Antibody substitutions against an actinomycete acyl-CoA synthetase

The starting design is an antibody Fv set against a helix, a strand and nearby loops of an acyl-CoA synthetase from Actinomycetes.

Target: MASREVEDAVYTHPDVAEVAVIGTPDDKWIEAITAVVVLREDAAGVTPDGLIAHVKERIAPFKVPKQVVFVDELPRNQSGKLLKRELRATL

Starting design: VH: EVQLVESGGGLVQPGGSLRLSCATSGYTFNSYWMHWMRQAPGKGLEWVAGIIIQIDQISHNQRFMDRFTISVDKSTSTAYMQMNSLRAEDTAVYYCARQGLFSRDSSHIAFDVWGQGTLVTVSS VL: DIQMTQSPSSLSASVGDRVTITCRASQDIDNLLNWYQQKPGKAPKLLIYYADNLQSGVPSRFSGSGSGTDYTLTISSLQPEDFATYYCQQGDEFPRTFGQGTKVEIK

Folding the sequences together gives this model.
């Protein structure tokens, strides 16, 4: 629930292709709210701080990710479902 | 070609300090973890510490965290391990190894490329 | 800490034999288990990740299986170059931990 709200705010950035948000109160395997982000192929100049600033304008301050990790792809099965155990094992 | 090259090993007296380096090339340094493992002569492998390079987030084996610290220099694509208060039981070959952050050409839950190791000998 | 126990500690086999090595975790590790090969004087080499995925460039005679706490590495037809020590490693929790190793000797 909380991670979806944060994901939706991150998705408003035009250069974000995919996101998974972890470290919310209901999903605590990492110390801080973290956005794991796949950028669009044509993205240029996107930084963690820039993305965080974008999200700050759109949701409550305590929900804003403390950190952003850029990755090439998110771990999904053949049906497109996010594989949280792989995400947890890699982060 | 992906390469990891450890250096900085050698002979040191008990109580001494040593800084190991892991120079990398052939891949995007920031898209990976860097891990350190060690192997005492004739013994098995032991994980020491790892760092998610993009966010500088370190995971430590508690057995070493008071004496060994790890860091990276992103501008030179190099990882470091500072080893202090060394003891005879720290004698080992030390390896660096990478772990992917969902890179298309990596096995993202495993240590997919290792350096050749650097020997640290702690002896009077 | 998750303890990883391998069996056997060593074995001898002939070229062409089927070899199995087992690895037991002290708790369920949700298939977050990797296998490495190490030849004398060399760094470990990844063989199998995530219990049963073959690493690129690894011969197909190697395979992994298992779930929960019990995992197996199989070499379907042992070759002379497979003389090595094999390690399992769990990726479920920190600290990452390895099995004690299994030395495979060719008769």
């Amino acid at each position: 629930m909380a991670s979806r709200e944060v994901e939706d705010a991150v998705y408003t950035h035009p250069d974000v292709a995919e996101v998974a948000v972890i470290g919310t109160p209901d999903d605590k395997w990492i110390e801080a709210i973290t956005a794991v982000v796949v950028l669009r192929e044509d993205a240029a100049g996107v930084t963690p701080d820039g993305l965080i600033a974008h999200v700050k304008e759109r949701i409550a301050p305590f929900k804003v990710p403390k950190q952003v990790v850029f990755v090439d792809e998110l771990p999904r099965n053949q049906s497109g479902k996010l594989l949280k155990r792989e995400l947890r094992a890699t982060l | 070609e992906v390469q990891l090259v450890e250096s900085g090993g050698g002979l040191v007296q008990p109580g001494g300090s040593l800084r190991l380096s892991c120079a990398t090339s052939g891949y995007t340094f920031n898209s990976y973890w860097m891990h350190w493992m060690r192997q005492a002569p004739g013994k098995g492998l032991e994980w020491v510490a790892g760092i998610i390079i993009q966010i500088d987030q370190i995971s430590h084996n508690q057995r070493f965290m008071d004496r060994f610290t790890i860091s990276v220099d992103k501008s030179t694509s190099t990882a470091y391990m500072q080893m202090n208060s060394l003891r005879a039981e720290d004698t080992a070959v030390y390896y660096c190894a990478r772990q992917g952050l969902f890179s298309r050409d990596s096995s993202h839950i495993a240590f997919d490329v290792w350096g050749q190791g650097t020997l640290v000998t702690v002896s009077s | 800490d998750i303890q990883m126990t391998q069996s056997p500690s060593s074995l001898s086999a002939s070229v062409g034999d089927r070899v199995t090595i087992t690895c037991r975790a002290s708790q369920d590790i949700d298939n977050l288990l990797n296998w490495y090969q190490q030849k004398p004087g060399k760094a470990p080499k990844l063989l199998i990740y995530y219990a049963d995925n073959l690493q690129s460039g690894v011969p197909s005679r190697f395979s992994g299986s298992g779930s929960g706490t019990d995992y197996t590495l199989t070499i379907s037809s042992l070759q002379p170059e497979d003389f090595a020590t094999y390690y399992c490693q769990q990726g479920d929790e920190f600290p990452r931990t390895f099995g004690q190793g299994t030395k495979v000797e060719i008769k």

Numbering runs sequentially along each chain. Heavy-chain CDR-H2 lies along the target's Q67–V71 strand, CDR-H3 reaches between that strand and the R85–T90 helix, and the light chain meets the helix. All structures and binding changes here are computed, not measured.

Variant 1. Q: Heavy-chain L101, in CDR-H3, grazes target V69, V71, D72, T90 and L91. Is L101->A a predicted upgrade for binding? A: No, it's a downgrade, and the starting design remains the working design. No reliable pose emerges. Leucine may fill space that alanine leaves empty.

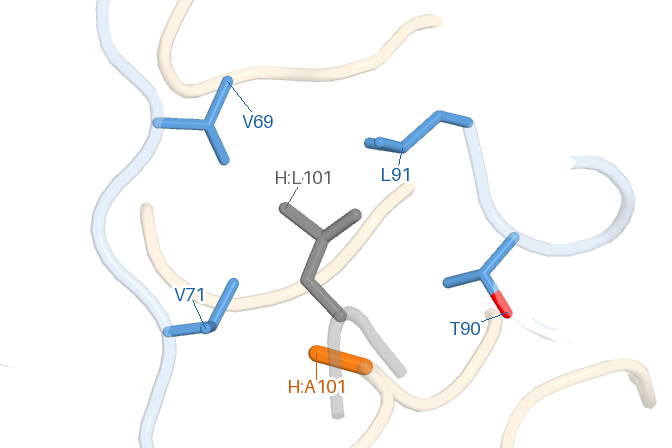
Heavy-chain L101->A overlaid on the earlier pose near target V69, V71, T90 and L91, with the old side chain gray, the new orange and the target blue. Throughout, dashed lines are the polar contacts of just the one model drawn; the text goes by what most predictions agree on, which may be fewer bonds.

Variant 2. Q: Light-chain Y50, in CDR-L2, rests against target E86. What does Y50->L do to predicted affinity? A: Raises it, and this becomes the working design. Leucine keeps that contact, while heavy-chain L101 packs against target V69 and heavy-chain F102 gains backbone hydrogen bonds with target D72 and E73. The smaller side chain may let CDR-H3 settle closer.

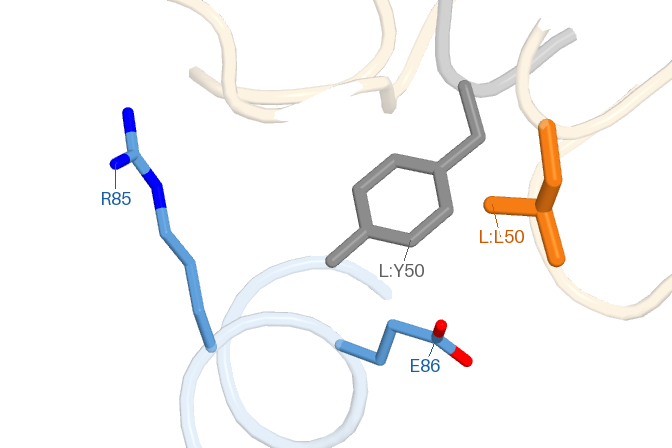
Light-chain Y50->L beside target R85 and E86.

Variant 3. Q: Heavy-chain F102, in CDR-H3, has those backbone bonds and nestles among target V71, P75, L87, T90 and L91. Does F102->K hurt or help modelled binding? A: It hurts badly and is dropped. The complex cannot be placed with confidence, probably because a charged lysine suits this largely nonpolar pocket poorly.

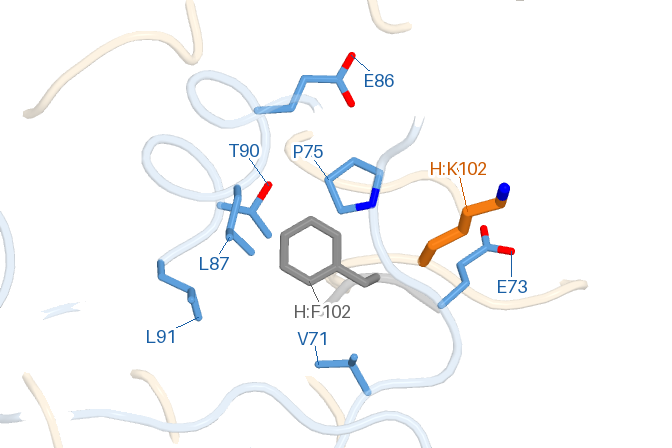
Heavy-chain F102->K overlaid on the earlier pose, with target V71, P75, L87 and T90.

Variant 4. Q: Heavy-chain I109, in CDR-H3, leans on target A89. Is I109->G expected to make the binder stickier? A: No, likely much less sticky, so isoleucine stays. There is no dependable pose. Glycine removes the side chain and may loosen the loop.

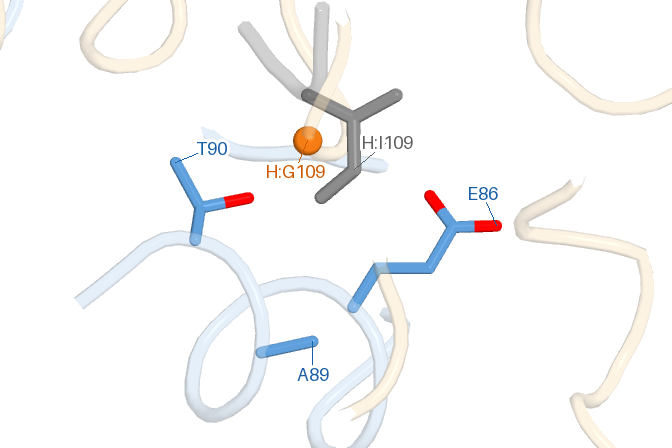
Heavy-chain I109->G near target E86, A89 and T90.

Variant 5. Q: Heavy-chain I55, in CDR-H2, lies against target Q67 and V69, and light-chain D92, in CDR-L3, forms a salt bridge with target R85. Is heavy-chain I55->W/light-chain D92->S a predicted upgrade? A: No, it's a steep downgrade and is discarded. The pose is uncertain. Tryptophan could crowd the strand and serine lacks the charge, but their effects cannot be separated.

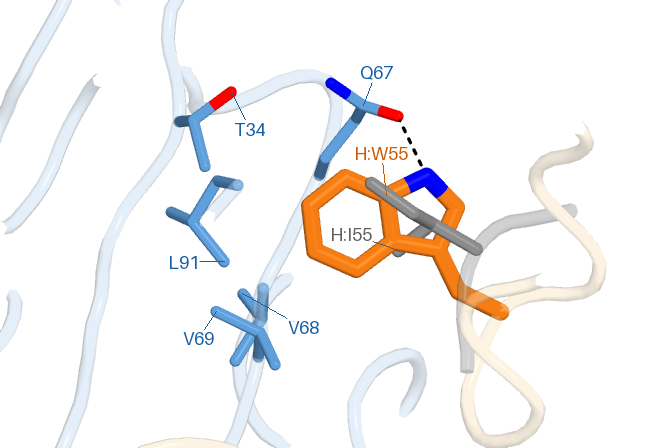
Heavy-chain I55->W beside target Q67, V68 and V69.

Variant 6. Q: Heavy-chain W33, in CDR-H1, contacts target T90 and L91 and hydrogen-bonds to the T90 backbone. What does W33->M do to predicted affinity? A: Raises it greatly, giving a new working design. Methionine only brushes T90, and light-chain L32 loses its packing on target A89. However, heavy-chain Q57 now bonds to the target's L91 backbone, and heavy-chain F102 and I109 pack against target E86. Removing the bulky ring may let the helix seat better.

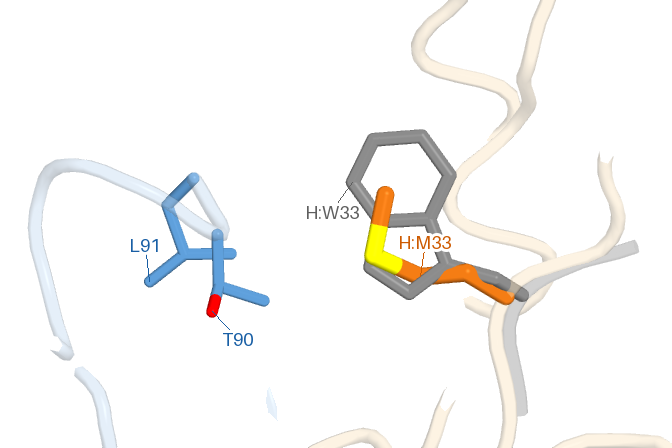
Heavy-chain W33->M beside target T90 and L91.

Variant 7. Q: Light-chain D28, in CDR-L1, hydrogen-bonds through its backbone to target R85. Does D28->Y hurt or help computed binding? A: Neither, so aspartate stays. Tyrosine packs against R85 instead, apparently an even trade.

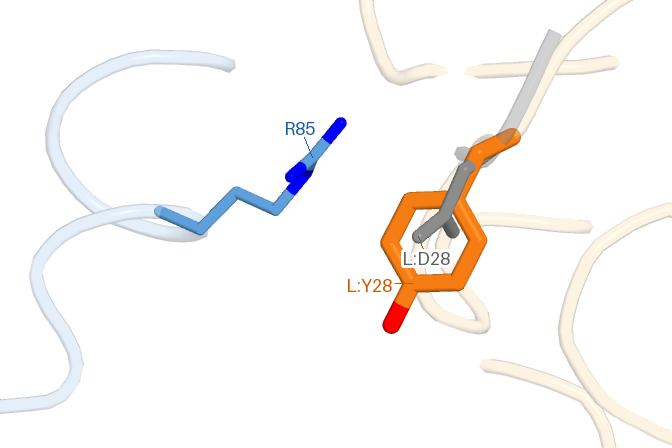
Light-chain D28->Y beside target R85.

Variant 8. Q: Heavy-chain F102 now touches target V71, P75, E86, L87 and T90, while light-chain F94, in CDR-L3, skims target A89 and T90. Is heavy-chain F102->I/light-chain F94->W expected to make the binder stickier? A: No, likely far less sticky, and the pair is dropped. Isoleucine holds most of the pocket but lacks the backbone bonds to target D72 and E73, and tryptophan just grazes target L91. Heavy-chain R104 also loses its backbone bond to D72. CDR-H3 may have shifted, though either substitution could be responsible.

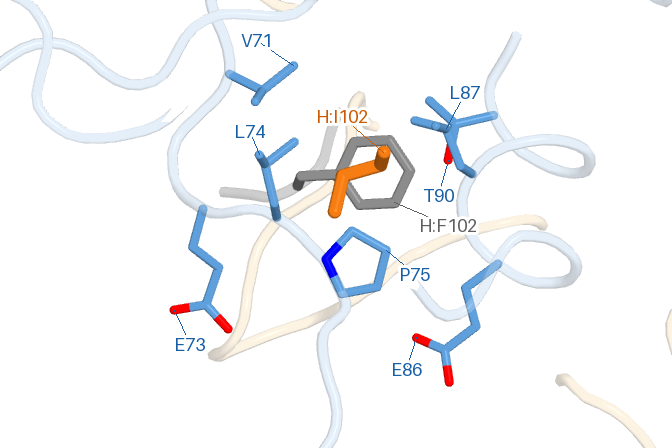
Heavy-chain F102->I among target V71, L74, P75, L87 and T90.

Variant 9. Q: Light-chain D92 still pairs with target R85. Is D92->G a predicted upgrade? A: No, it's a sideways move and is not kept. The salt bridge goes, as does light-chain D28's bond to R85, and glycine scarcely reaches target A89. The bridge seems dispensable, which casts suspicion on the tryptophan in variant 5.

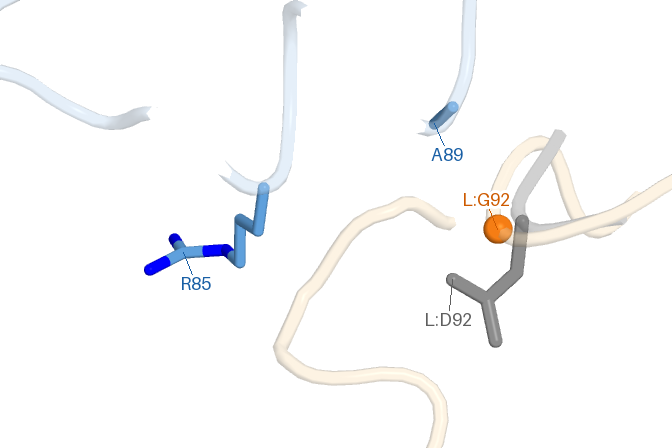
Light-chain D92->G near target R85 and A89.

Variant 10. Q: Heavy-chain F102 fills its pocket between the target's strand and helix. What does F102->I alone do to predicted affinity? A: Lowers it sharply, so phenylalanine stays. No trustworthy pose is found. Since lysine also fares badly, the pocket seems to need the flat aromatic ring, beyond simple hydrophobicity.

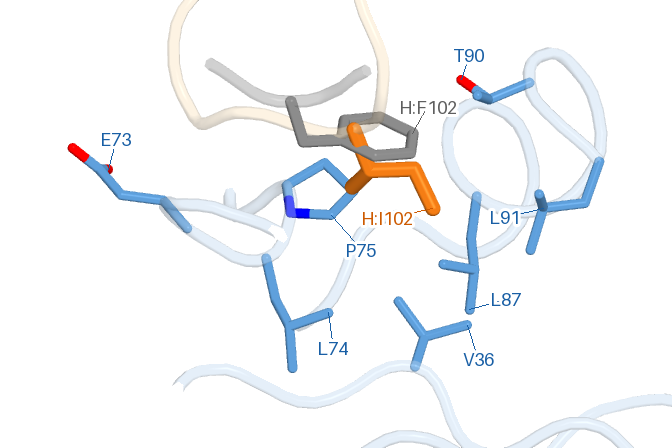
Heavy-chain F102->I near target L74, P75, L87 and T90.

Variant 11. Q: Light-chain R96, in CDR-L3, hydrogen-bonds to the backbone of target A89. Does R96->K hurt or help modelled binding? A: Neither, and arginine remains. Lysine makes the same bond, although heavy-chain F102 loses its packing on target E86. Either positive donor appears to suit this carbonyl at the helix end.

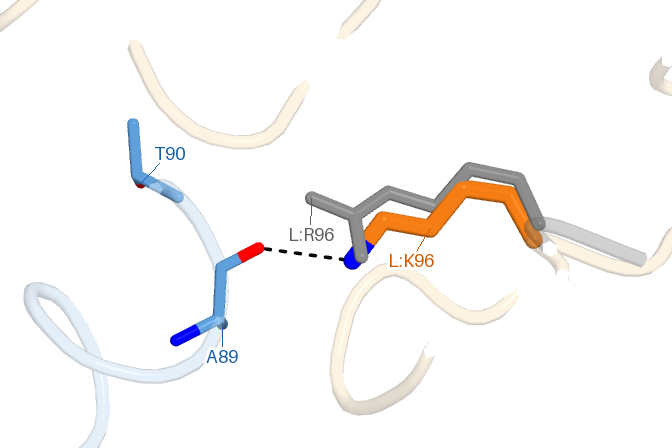
Light-chain R96->K beside target A89 and T90.

Variant 12. Q: Heavy-chain I109 now sits against target E86. Is I109->V expected to make the binder stickier? A: No, likely much less sticky, and it is set aside. Valine touches target E86 and A89, but heavy-chain Q57 loses its bond to target L91 and light-chain D30 its salt bridge with target R85. Other contacts form, so the size of the drop is not clearly explained. Together with the glycine result, it suggests that isoleucine's full bulk helps position the helix.

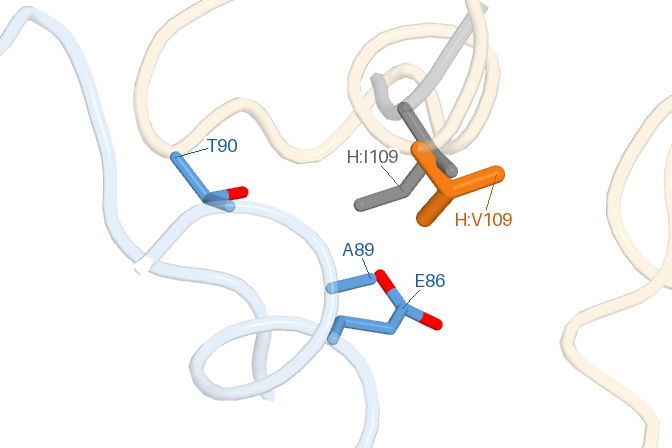
Heavy-chain I109->V beside target E86, A89 and T90.

Variant 13. Q: Heavy-chain I55 rests on target V69, and light-chain D92 bridges to target R85. Is heavy-chain I55->N/light-chain D92->A a predicted upgrade? A: No, it's a downgrade and is dropped. Both new residues make only glancing contact, and heavy-chain I109 and light-chain L50 lose their packing on target E86. Because glycine is tolerated at light-chain 92, polar asparagine facing nonpolar V69 is the likelier cause, though it is not tested alone.

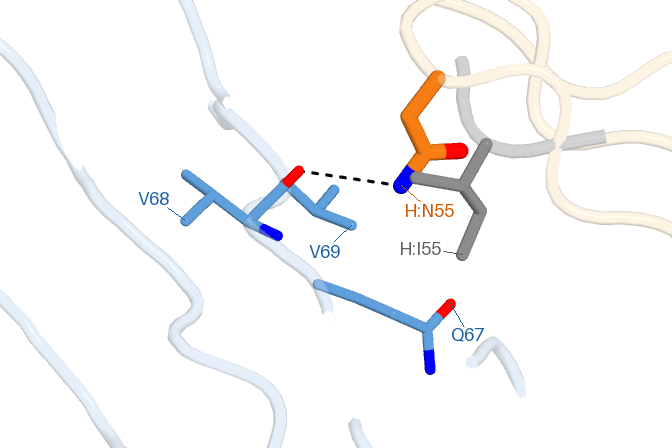
Heavy-chain I55->N beside target Q67, V68 and V69.

Variant 14. Q: Heavy-chain Q57, in CDR-H2, hydrogen-bonds to target Q67 and the L91 backbone, while heavy-chain G100, in CDR-H3, brushes target T90. What does Q57->R/G100->S do to predicted affinity? A: Raises it, and both enter the working design. Arginine trades those bonds for one to the backbone of target P25, and serine still only brushes T90. Arginine's reach or a stiffer CDR-H3 could explain the gain, but neither substitution can take the credit alone.

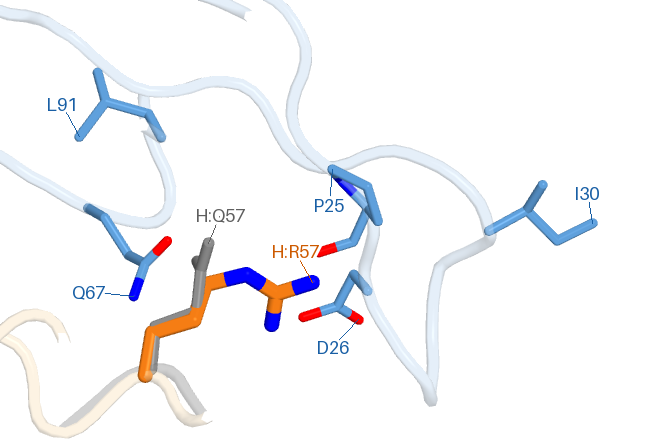
Heavy-chain Q57->R near target P25, Q67 and L91.

Variant 15. Q: In CDR-L3, light-chain G91 grazes target A89, and light-chain F94 grazes target A89 and T90. Does G91->I/F94->L hurt or help computed binding? A: It hurts, so neither is kept. Isoleucine gains no real contact and leucine has no lasting one. Light-chain L32 picks up target R85, while heavy-chain F102 loses its packing on target E86. The pair may disturb how the helix sits, though the contacts give no clear cause.

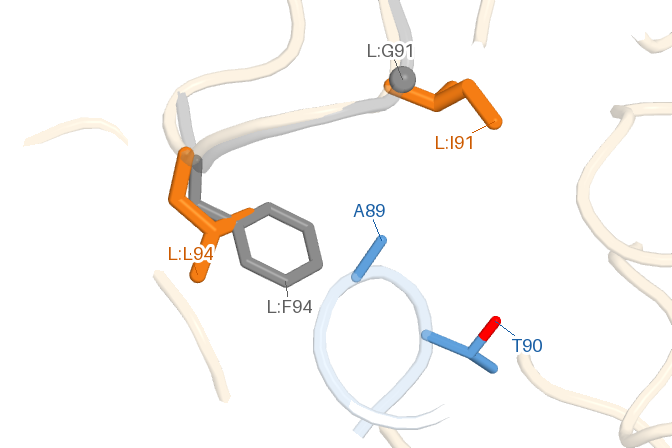
Light-chain G91->I/F94->L near target A89 and T90.

The best design is variant 14, which carries light-chain Y50->L and heavy-chain W33->M/Q57->R/G100->S. It has a confidently modelled interface and is predicted to bind far better than the start.

Final design: VH: EVQLVESGGGLVQPGGSLRLSCATSGYTFNSYMMHWMRQAPGKGLEWVAGIIIQIDRISHNQRFMDRFTISVDKSTSTAYMQMNSLRAEDTAVYYCARQSLFSRDSSHIAFDVWGQGTLVTVSS VL: DIQMTQSPSSLSASVGDRVTITCRASQDIDNLLNWYQQKPGKAPKLLIYLADNLQSGVPSRFSGSGSGTDYTLTISSLQPEDFATYYCQQGDEFPRTFGQGTKVEIK

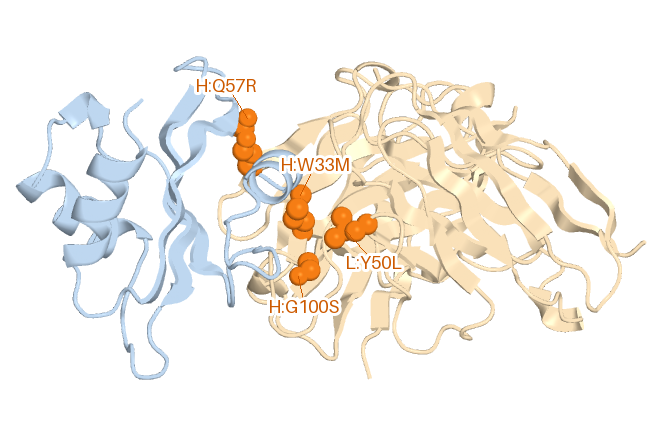
The final complex, with the target pale blue, the binder pale orange and the changed side chains as orange spheres.

Against this target, the predictions favor an interface carried by CDR-H3. Heavy-chain 102 wants phenylalanine among target V71, P75, L87 and T90, with its backbone bonded to target D72 and E73. Heavy-chain 109 wants isoleucine against target E86, and leucine at heavy-chain 101 and probably isoleucine at 55 suit target V69.

Beside the helix, methionine at heavy-chain 33 and leucine at light-chain 50 are favored over the larger aromatics. Heavy-chain R57 and S100 are favored as a pair, and light-chain 96 accepts arginine or lysine. Light-chain 28 and 92, facing target R85, each tolerate a change without predicted gain. Avoid shrinking heavy-chain 101 or 109, replacing the ring at 102 with a charged or branched side chain, and, less certainly, putting a bulky or polar residue at heavy-chain 55.